Designing a nanobody against a PaaX family protein

The target is a PaaX family transcriptional regulator C-terminal domain-containing protein from Micrococcaceae.

Target sequence: MRPKVAQWWDLTALDEQFGDFLSLYGGAVQQWSALVGENPGDALAASTPELRREAFRYYIPMLTLWRRFPYRDPSLPLEYLPEGWKGPAARNAFLSTHRLIAPLAAAHAHELIHSGARLAAP

Starting nanobody, numbered sequentially along its chain: QVQLVETGGGLVQPGGSLRLSCTASGFTIDVILATWYRQAPGKQRELVAVILESGDTRNYTDSVRGRFTISRDNTKNMVYLQMNSLKPEDTAVYYCNVGGLESWGQGTQVTVSS

Computed backbone of the complex, before any changes:
Amino acid sequence: MRPKVAQWWDLTALDEQFGDFLSLYGGAVQQWSALVGENPGDALAASTPELRREAFRYYIPMLTLWRRFPYRDPSLPLEYLPEGWKGPAARNAFLSTHRLIAPLAAAHAHELIHSGARLAAP
Amino acid sequence: QVQLVETGGGLVQPGGSLRLSCTASGFTIDVILATWYRQAPGKQRELVAVILESGDTRNYTDSVRGRFTISRDNTKNMVYLQMNSLKPEDTAVYYCNVGGLESWGQGTQVTVSS
Repeated sequence: MRPKVAQWWDLTALDEQFGDFLSLYGGAVQQWSALVGENPGDALAASTPELRREAFRYYIPMLTLWRRFPYRDPSLPLEYLPEGWKGPAARNAFLSTHRLIAPLAAAHAHELIHSGARLAAP
Repeated sequence: QVQLVETGGGLVQPGGSLRLSCTASGFTIDVILATWYRQAPGKQRELVAVILESGDTRNYTDSVRGRFTISRDNTKNMVYLQMNSLKPEDTAVYYCNVGGLESWGQGTQVTVSS
């Protein structure tokens, strides 16, 4: 089976990967918003160096896993989707968490670049 | 496989105290977020308290602020909830969660009644 055709038509395996993402991150935005509130700007403005570092440590693995999905766009035709398709839920979990904590993670990365120091693993 | 085990619940009179414990196993450590939730009968599960890995940053829902304290011991993979000045409205099954997982333990029942 050719890799492109197998990947395109093996949507059951893709849906399992969306399920794996949800099992890890499905509750993430709720926990982060309980810690920092729901407004990303307010969260960033009130943040400490430790909060920004921990958001970075959380965010990078989540982004890395998310970027591995070849068909993460929810615009796929519905007739091709497995029953109980998890793509939209996984996308929502990623985007909502990303919107909230990506500014914190970016601020940490910016501080790391300007300090010239590598961030020590906590 | 991540496993979450909550203990420390029980029956207590209003004004009393309980300390809940959560053991998380089945993963190598770097649990960045740890959280306590509760679910009263007929209600949705609600978040109670959250703590970062460093232990310095934590937050609480308004109804428990000043009465409950979340803490953790990363060397034992333990998360705790010290509950003081308990009220009947704190009656619920309490669940811990780590990392935003959609996996839950059995919970521990807290009942506050005279």

All structures and binding outcomes here are computed predictions, not laboratory measurements.

1. Would changing binder Asn59 to Leu hurt how the nanobody sticks to the target? Result: Yes, it is predicted to hurt badly. In CDR2, Asn59 hydrogen-bonds to the backbone of target Ala34. Leucine is similar in size but its side chain cannot make that bond, and no reliable bound arrangement emerges. The reference, meaning the best design so far and the basis for each substitution, remains the starting nanobody.

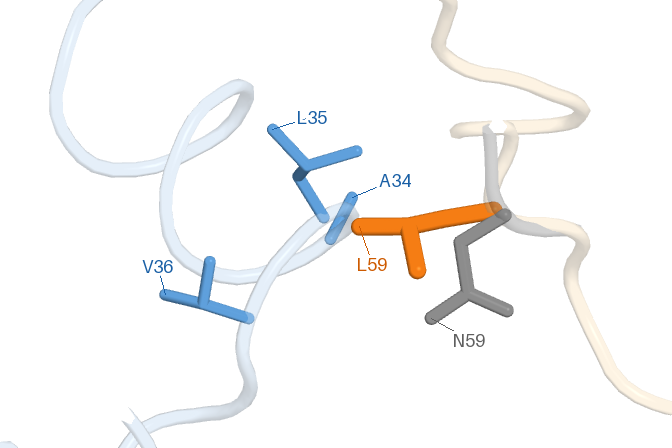
Binder Asn59 to Leu, laid onto the earlier pose, with the old side chain gray, the new one orange and target Ala34, Leu35 and Val36 blue. In every panel, a dashed line is a polar contact in that particular model; the discussion ignores those that don't recur across predictions.

2. Would swapping the reference for the Asn97 to Asp design improve the binder? Result: No, it is a predicted setback. Asn97, in CDR3, hydrogen-bonds to target Gln31, whereas the Asp design has no dependable placement. Aspartate keeps the shape but gains a charge and loses the hydrogen-bond donor, so a neutral amide may be the better partner here.

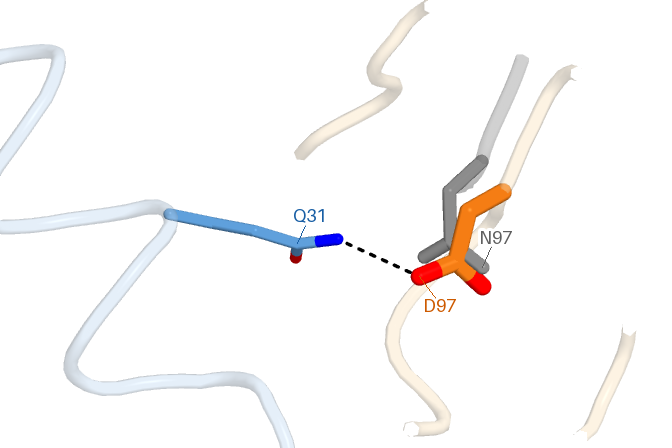
Binder Asn97 to Asp, with target Gln31.

3. Does changing binder Leu33 to Met do anything to binding? Result: Yes, it greatly weakens predicted binding. Leu33, in CDR1, rests against target Gln31 and Trp32. With methionine, the binder's position becomes uncertain. Both residues are hydrophobic, which suggests that leucine's compact, branched shape matters as well.

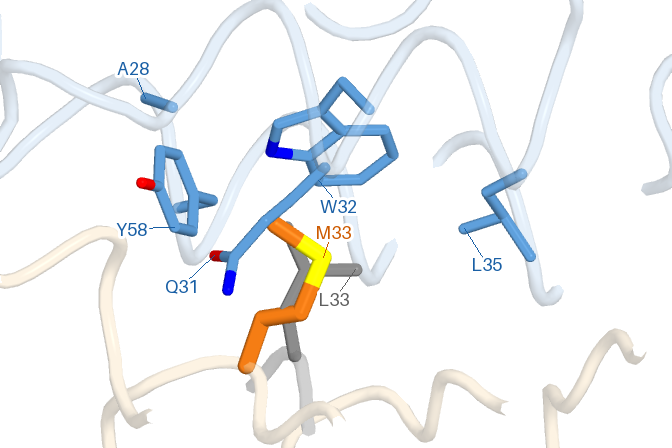
Binder Leu33 to Met, with target residues including Gln31, Trp32 and Leu35.

4. Would the Gly99 to Val design bind better or worse than the reference? Result: Far worse, by prediction. Binder Gly99, in CDR3, hydrogen-bonds through its backbone to target Tyr58. Valine yields no convincing complex to inspect, but a branched, nonpolar side chain may suit this part of the loop poorly.

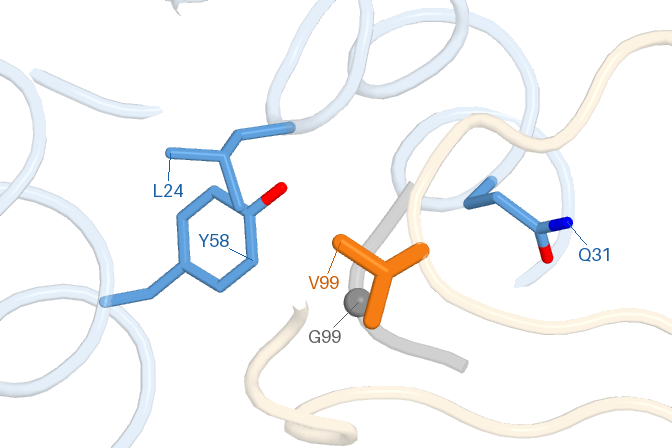
Binder Gly99 to Val, with target Leu24, Gln31 and Tyr58.

5. Should binder Glu102 to Arg count as a gain-of-binding substitution? Result: No, predicted binding is about the same, and the reference stays. Either CDR3 residue lies against target Leu22 and Gly26 and makes a backbone-to-backbone hydrogen bond with target Ser23, so the sign of the charge seems unimportant. Elsewhere, binder Thr35 and Gly100 lose their hydrogen bonds to target Gln31 without an evident net cost.

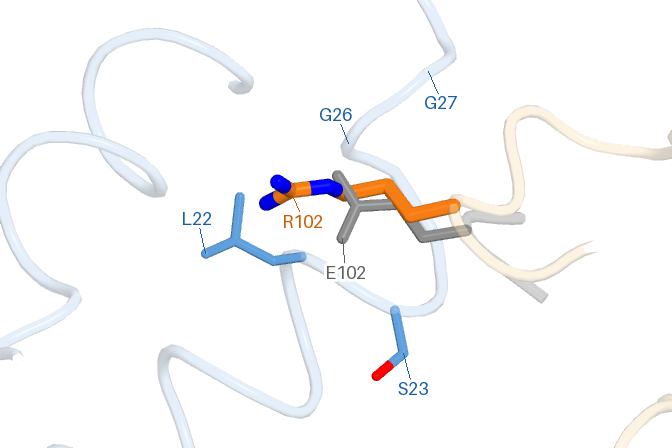
Binder Glu102 to Arg, with target Leu22, Ser23, Gly26 and Gly27.

6. Would changing Leu33 to His hurt the binder's hold on the target? Result: Yes, a large loss is predicted. A flat, polar ring replaces the leucine that sits against target Gln31 and Trp32, and the binding geometry becomes unclear. Taken with methionine, this points to a site that favors leucine's particular shape and nonpolar surface.

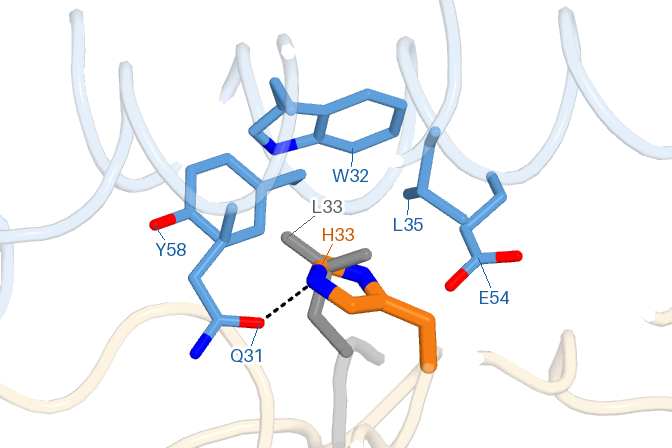
Binder Leu33 to His, with target residues including Gln31, Trp32 and Tyr58.

7. Would replacing the reference with the Asn59 to Ser design give a better binder? Result: No, it is a major setback in predicted binding. Serine can form hydrogen bonds, but it is shorter than asparagine and may not reach the backbone of target Ala34. That remains an inference, since this design cannot be placed reliably.

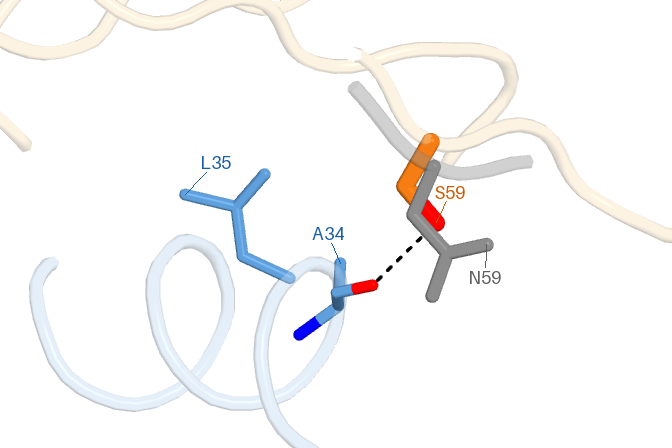
Binder Asn59 to Ser, with target Ala34 and Leu35.

8. Does binder Asn59 to Phe affect binding at all? Result: Yes, it is expected to weaken it sharply. The aromatic ring cannot replace the hydrogen bond to target Ala34, and no trustworthy pose results. Leucine, serine and phenylalanine all fare poorly, suggesting that both the reach and the polarity of the amide count.

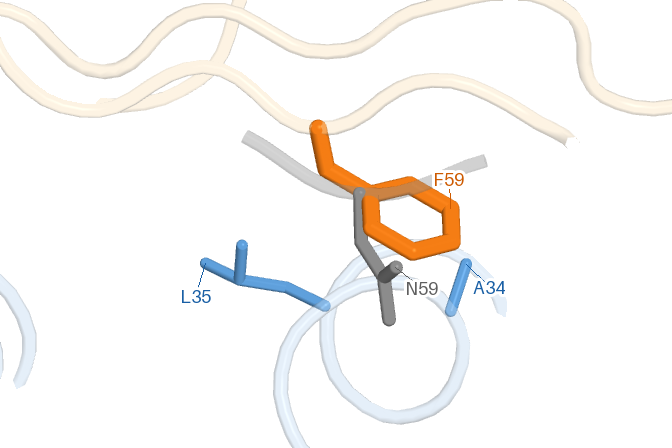
Binder Asn59 to Phe, with target Ala34 and Leu35.

9. Would the Gly99 to Ala design bind more or less strongly than the reference? Result: Much less strongly, as modelled. Adding just a methyl group to the residue whose backbone bonds to target Tyr58 leaves the complex poorly defined. Valine's branching therefore seems not to be the whole explanation, and a nonpolar addition may disturb the loop without offering much in return.

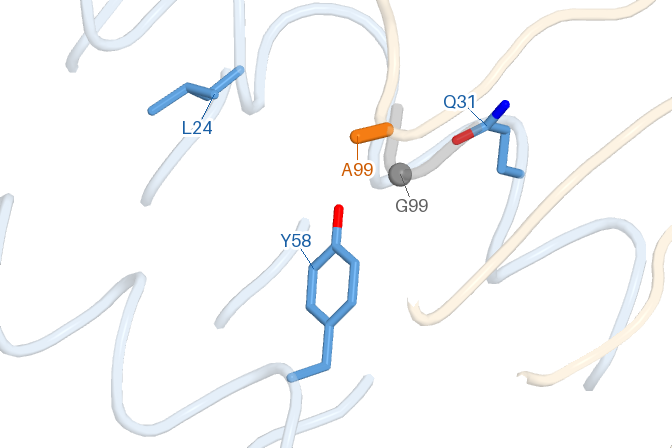
Binder Gly99 to Ala, with target Leu24, Gln31 and Tyr58.

10. Should binder Glu102 to Thr be considered a gain-of-binding substitution? Result: Yes, it gains predicted binding, and this design becomes the reference. Threonine keeps the backbone bond to target Ser23 and the contact with target Gly26. Where glutamate only leans on target Leu22, threonine hydrogen-bonds to that residue's backbone. Its short hydroxyl side chain plausibly supplies a fit that the longer glutamate and arginine lack.

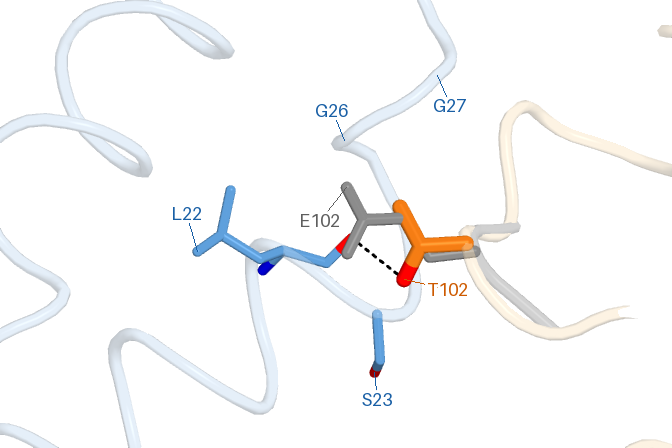
Binder Glu102 to Thr, with target Leu22, Ser23, Gly26 and Gly27.

11. Would changing Gly100 to Asn hurt how this binder sticks? Result: Yes, it is predicted to hurt. The backbone of Gly100, in CDR3, hydrogen-bonds to target Gln31 and to the backbone of target Gly27, whereas asparagine simply touches target Ser23. Binder Leu101 shifts from target Leu24 to Gly27, binder Gly99 loses its bond to target Tyr58, and binder Ile32 leaves target Glu54. The added side chain appears to unseat the loop.

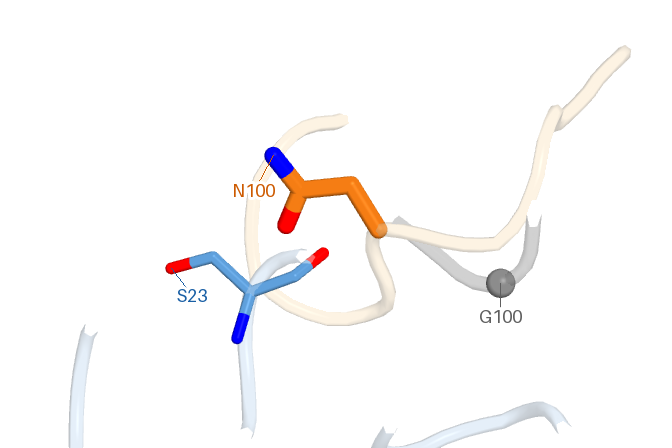
Binder Gly100 to Asn, with target Ser23 and the old binder laid onto the new pose.

12. Would swapping the reference for the Leu101 to Trp design improve the binder? Result: No, the prediction is a lateral change, and leucine stays. Both side chains contact target Leu24 from CDR3. The larger ring finds no further partner, so this position seems to tolerate bulk without rewarding it.

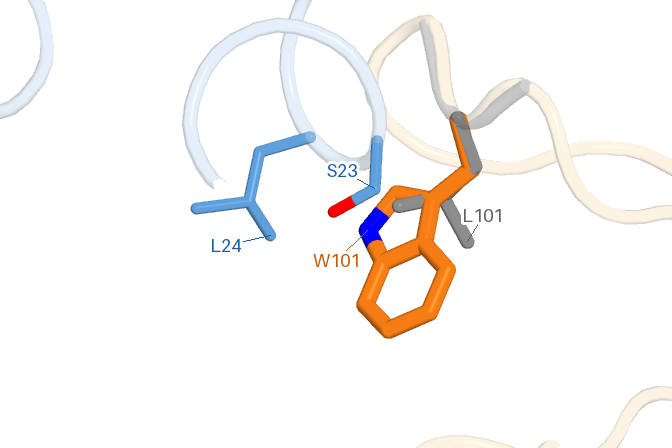
Binder Leu101 to Trp, with target Ser23 and Leu24.

13. Does changing binder Arg58 to Tyr make any difference to binding? Result: Yes, computed binding falls steeply. Arg58, in CDR2, only grazes target Leu35, yet the Tyr design has no well-defined bound position. So slight a contact does not explain so large a loss.

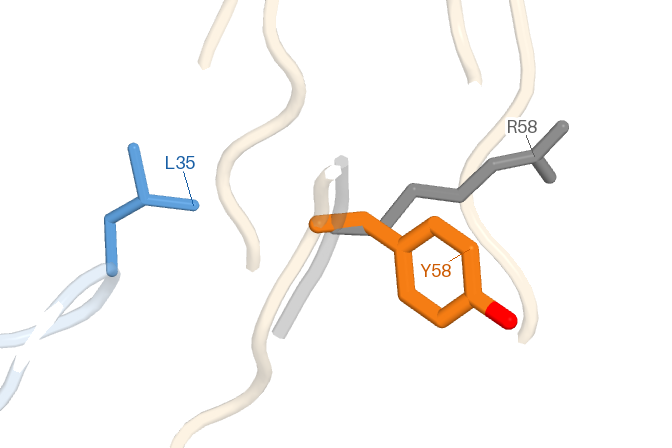
Binder Arg58 to Tyr, with target Leu35.

14. With binder Thr102 now in place, would the Gly99 to Ala design bind better or worse than the reference? Result: Worse, according to the prediction. This time the complex is interpretable: Ala99 keeps the backbone bond to target Tyr58, while binder Thr35 loses its hydrogen bond to target Gln31. That bond also disappears in the neutral Arg102 design, so its loss is an incomplete explanation.

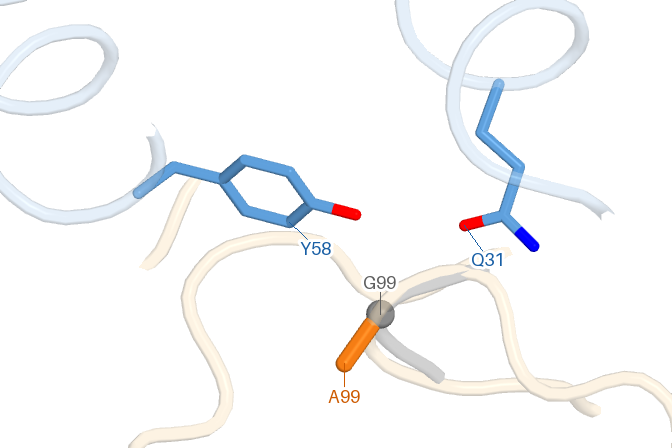
Binder Gly99 to Ala, with target Gln31 and Tyr58.

15. Does binder Thr35 to Asn qualify as a gain-of-binding substitution? Result: No, it is expected to lose binding. At this CDR1 position, both residues press against target Gln31 and hydrogen-bond to it. The contacts do not account for the difference, though threonine's compact shape may fit more comfortably.

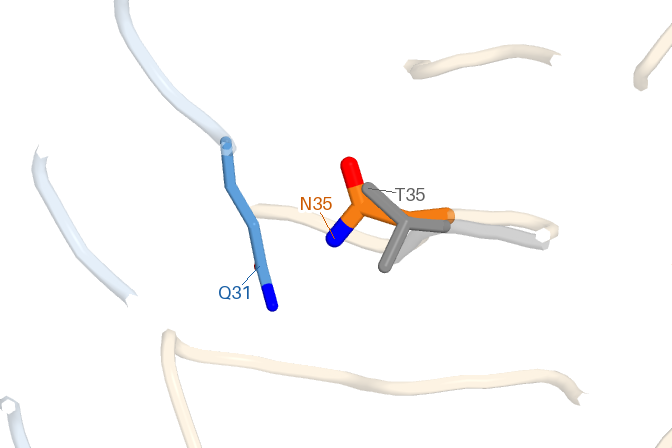
Binder Thr35 to Asn, with target Gln31.

16. Would changing Val31 to Ile hurt the binder's grip? Result: No, it is actually predicted to help, and the new reference carries Ile31 with Thr102. Neither valine nor isoleucine at this CDR1 position makes lasting contact with the target. Elsewhere, binder Thr57 gains a hydrogen bond to target Glu50. The benefit is presumably indirect, perhaps through the way the slightly larger side chain supports the loops.

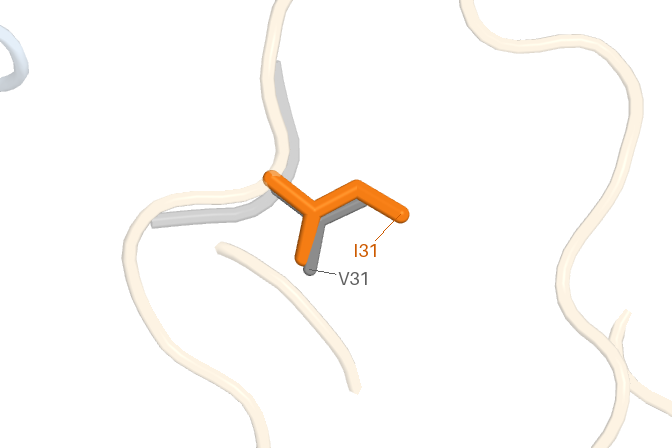
Binder Val31 to Ile, with no target residue near enough to be drawn.

17. Would trading the reference for the Gly99 to Asn design improve the binder? Result: Yes, it is a predicted improvement, and Asn99 joins the reference. Asparagine retains the backbone bond to target Tyr58 and also nestles against that residue, although binder Thr35 loses its hydrogen bond to target Gln31. A flat, polar amide may suit the tyrosine in a way that alanine and valine do not, though those substitutions are made in earlier references.

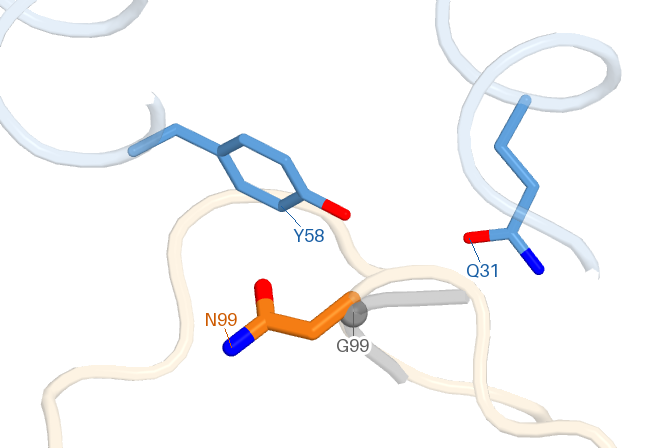
Binder Gly99 to Asn, with target Gln31 and Tyr58.

18. Does binder Gly100 to Trp do anything to binding? Result: Yes, it severely weakens modelled binding. In the reference, the Gly100 backbone bonds to target Gln31 and to the backbones of target Gly26 and Gly27. With tryptophan, no credible pose is found. As with asparagine at this position, such a close approach to the helix probably leaves little room for a side chain.

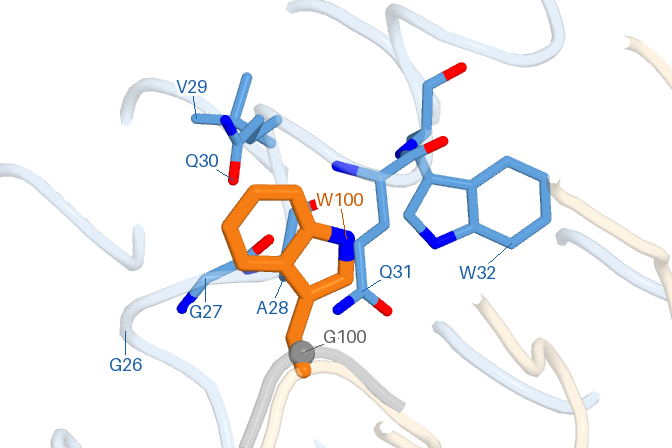
Binder Gly100 to Trp, laid onto the earlier pose, with target residues Gly26 through Trp32.

The best design overall combines Val31 to Ile, Gly99 to Asn and Glu102 to Thr. Its predicted binding is far better than that of the starting nanobody, and its interface is modelled with confidence.

Final sequence: QVQLVETGGGLVQPGGSLRLSCTASGFTIDIILATWYRQAPGKQRELVAVILESGDTRNYTDSVRGRFTISRDNTKNMVYLQMNSLKPEDTAVYYCNVNGLTSWGQGTQVTVSS

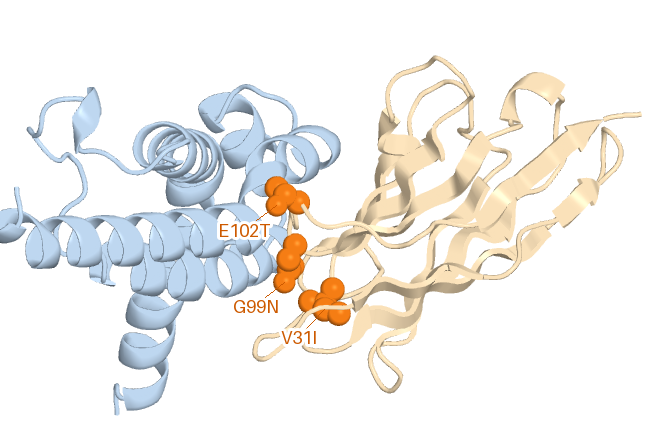
The whole final complex, with the target pale blue, the binder pale orange and the side chains that differ from the start as orange spheres.

The predictions favor a binder whose CDR3 lies close along the target helix containing Leu22 to Gln31. That calls for glycine at binder position 100, threonine at 102 to bond to the target backbone, and asparagine at 99 against target Tyr58. Binder position 101 accepts either leucine or tryptophan. Target Gln31 is a hub, and in the final model it hydrogen-bonds with binder Tyr37, Asn97 and the Gly100 backbone while touching binder Thr35.

In the other loops, the predictions favor binder Leu33 against target Gln31 and Trp32, and binder Asn59 at the backbone of target Ala34. Binder Ile31 and Arg58 are preferred despite little or no direct contact. Binder Ile32, Leu47, Val50 and Leu52 add nonpolar packing, and binder Asp30 and Glu53 form salt bridges with target Arg57, although no substitution tests their importance.

The binder substitutions to avoid, on these predictions, are Asn or Trp at 100, Ala or Val at 99, Asp at 97, Leu, Ser or Phe at 59, Tyr at 58, Asn at 35, and Met or His at 33. Several of these look conservative, so similar size or polarity alone is a poor guide to what this surface accepts.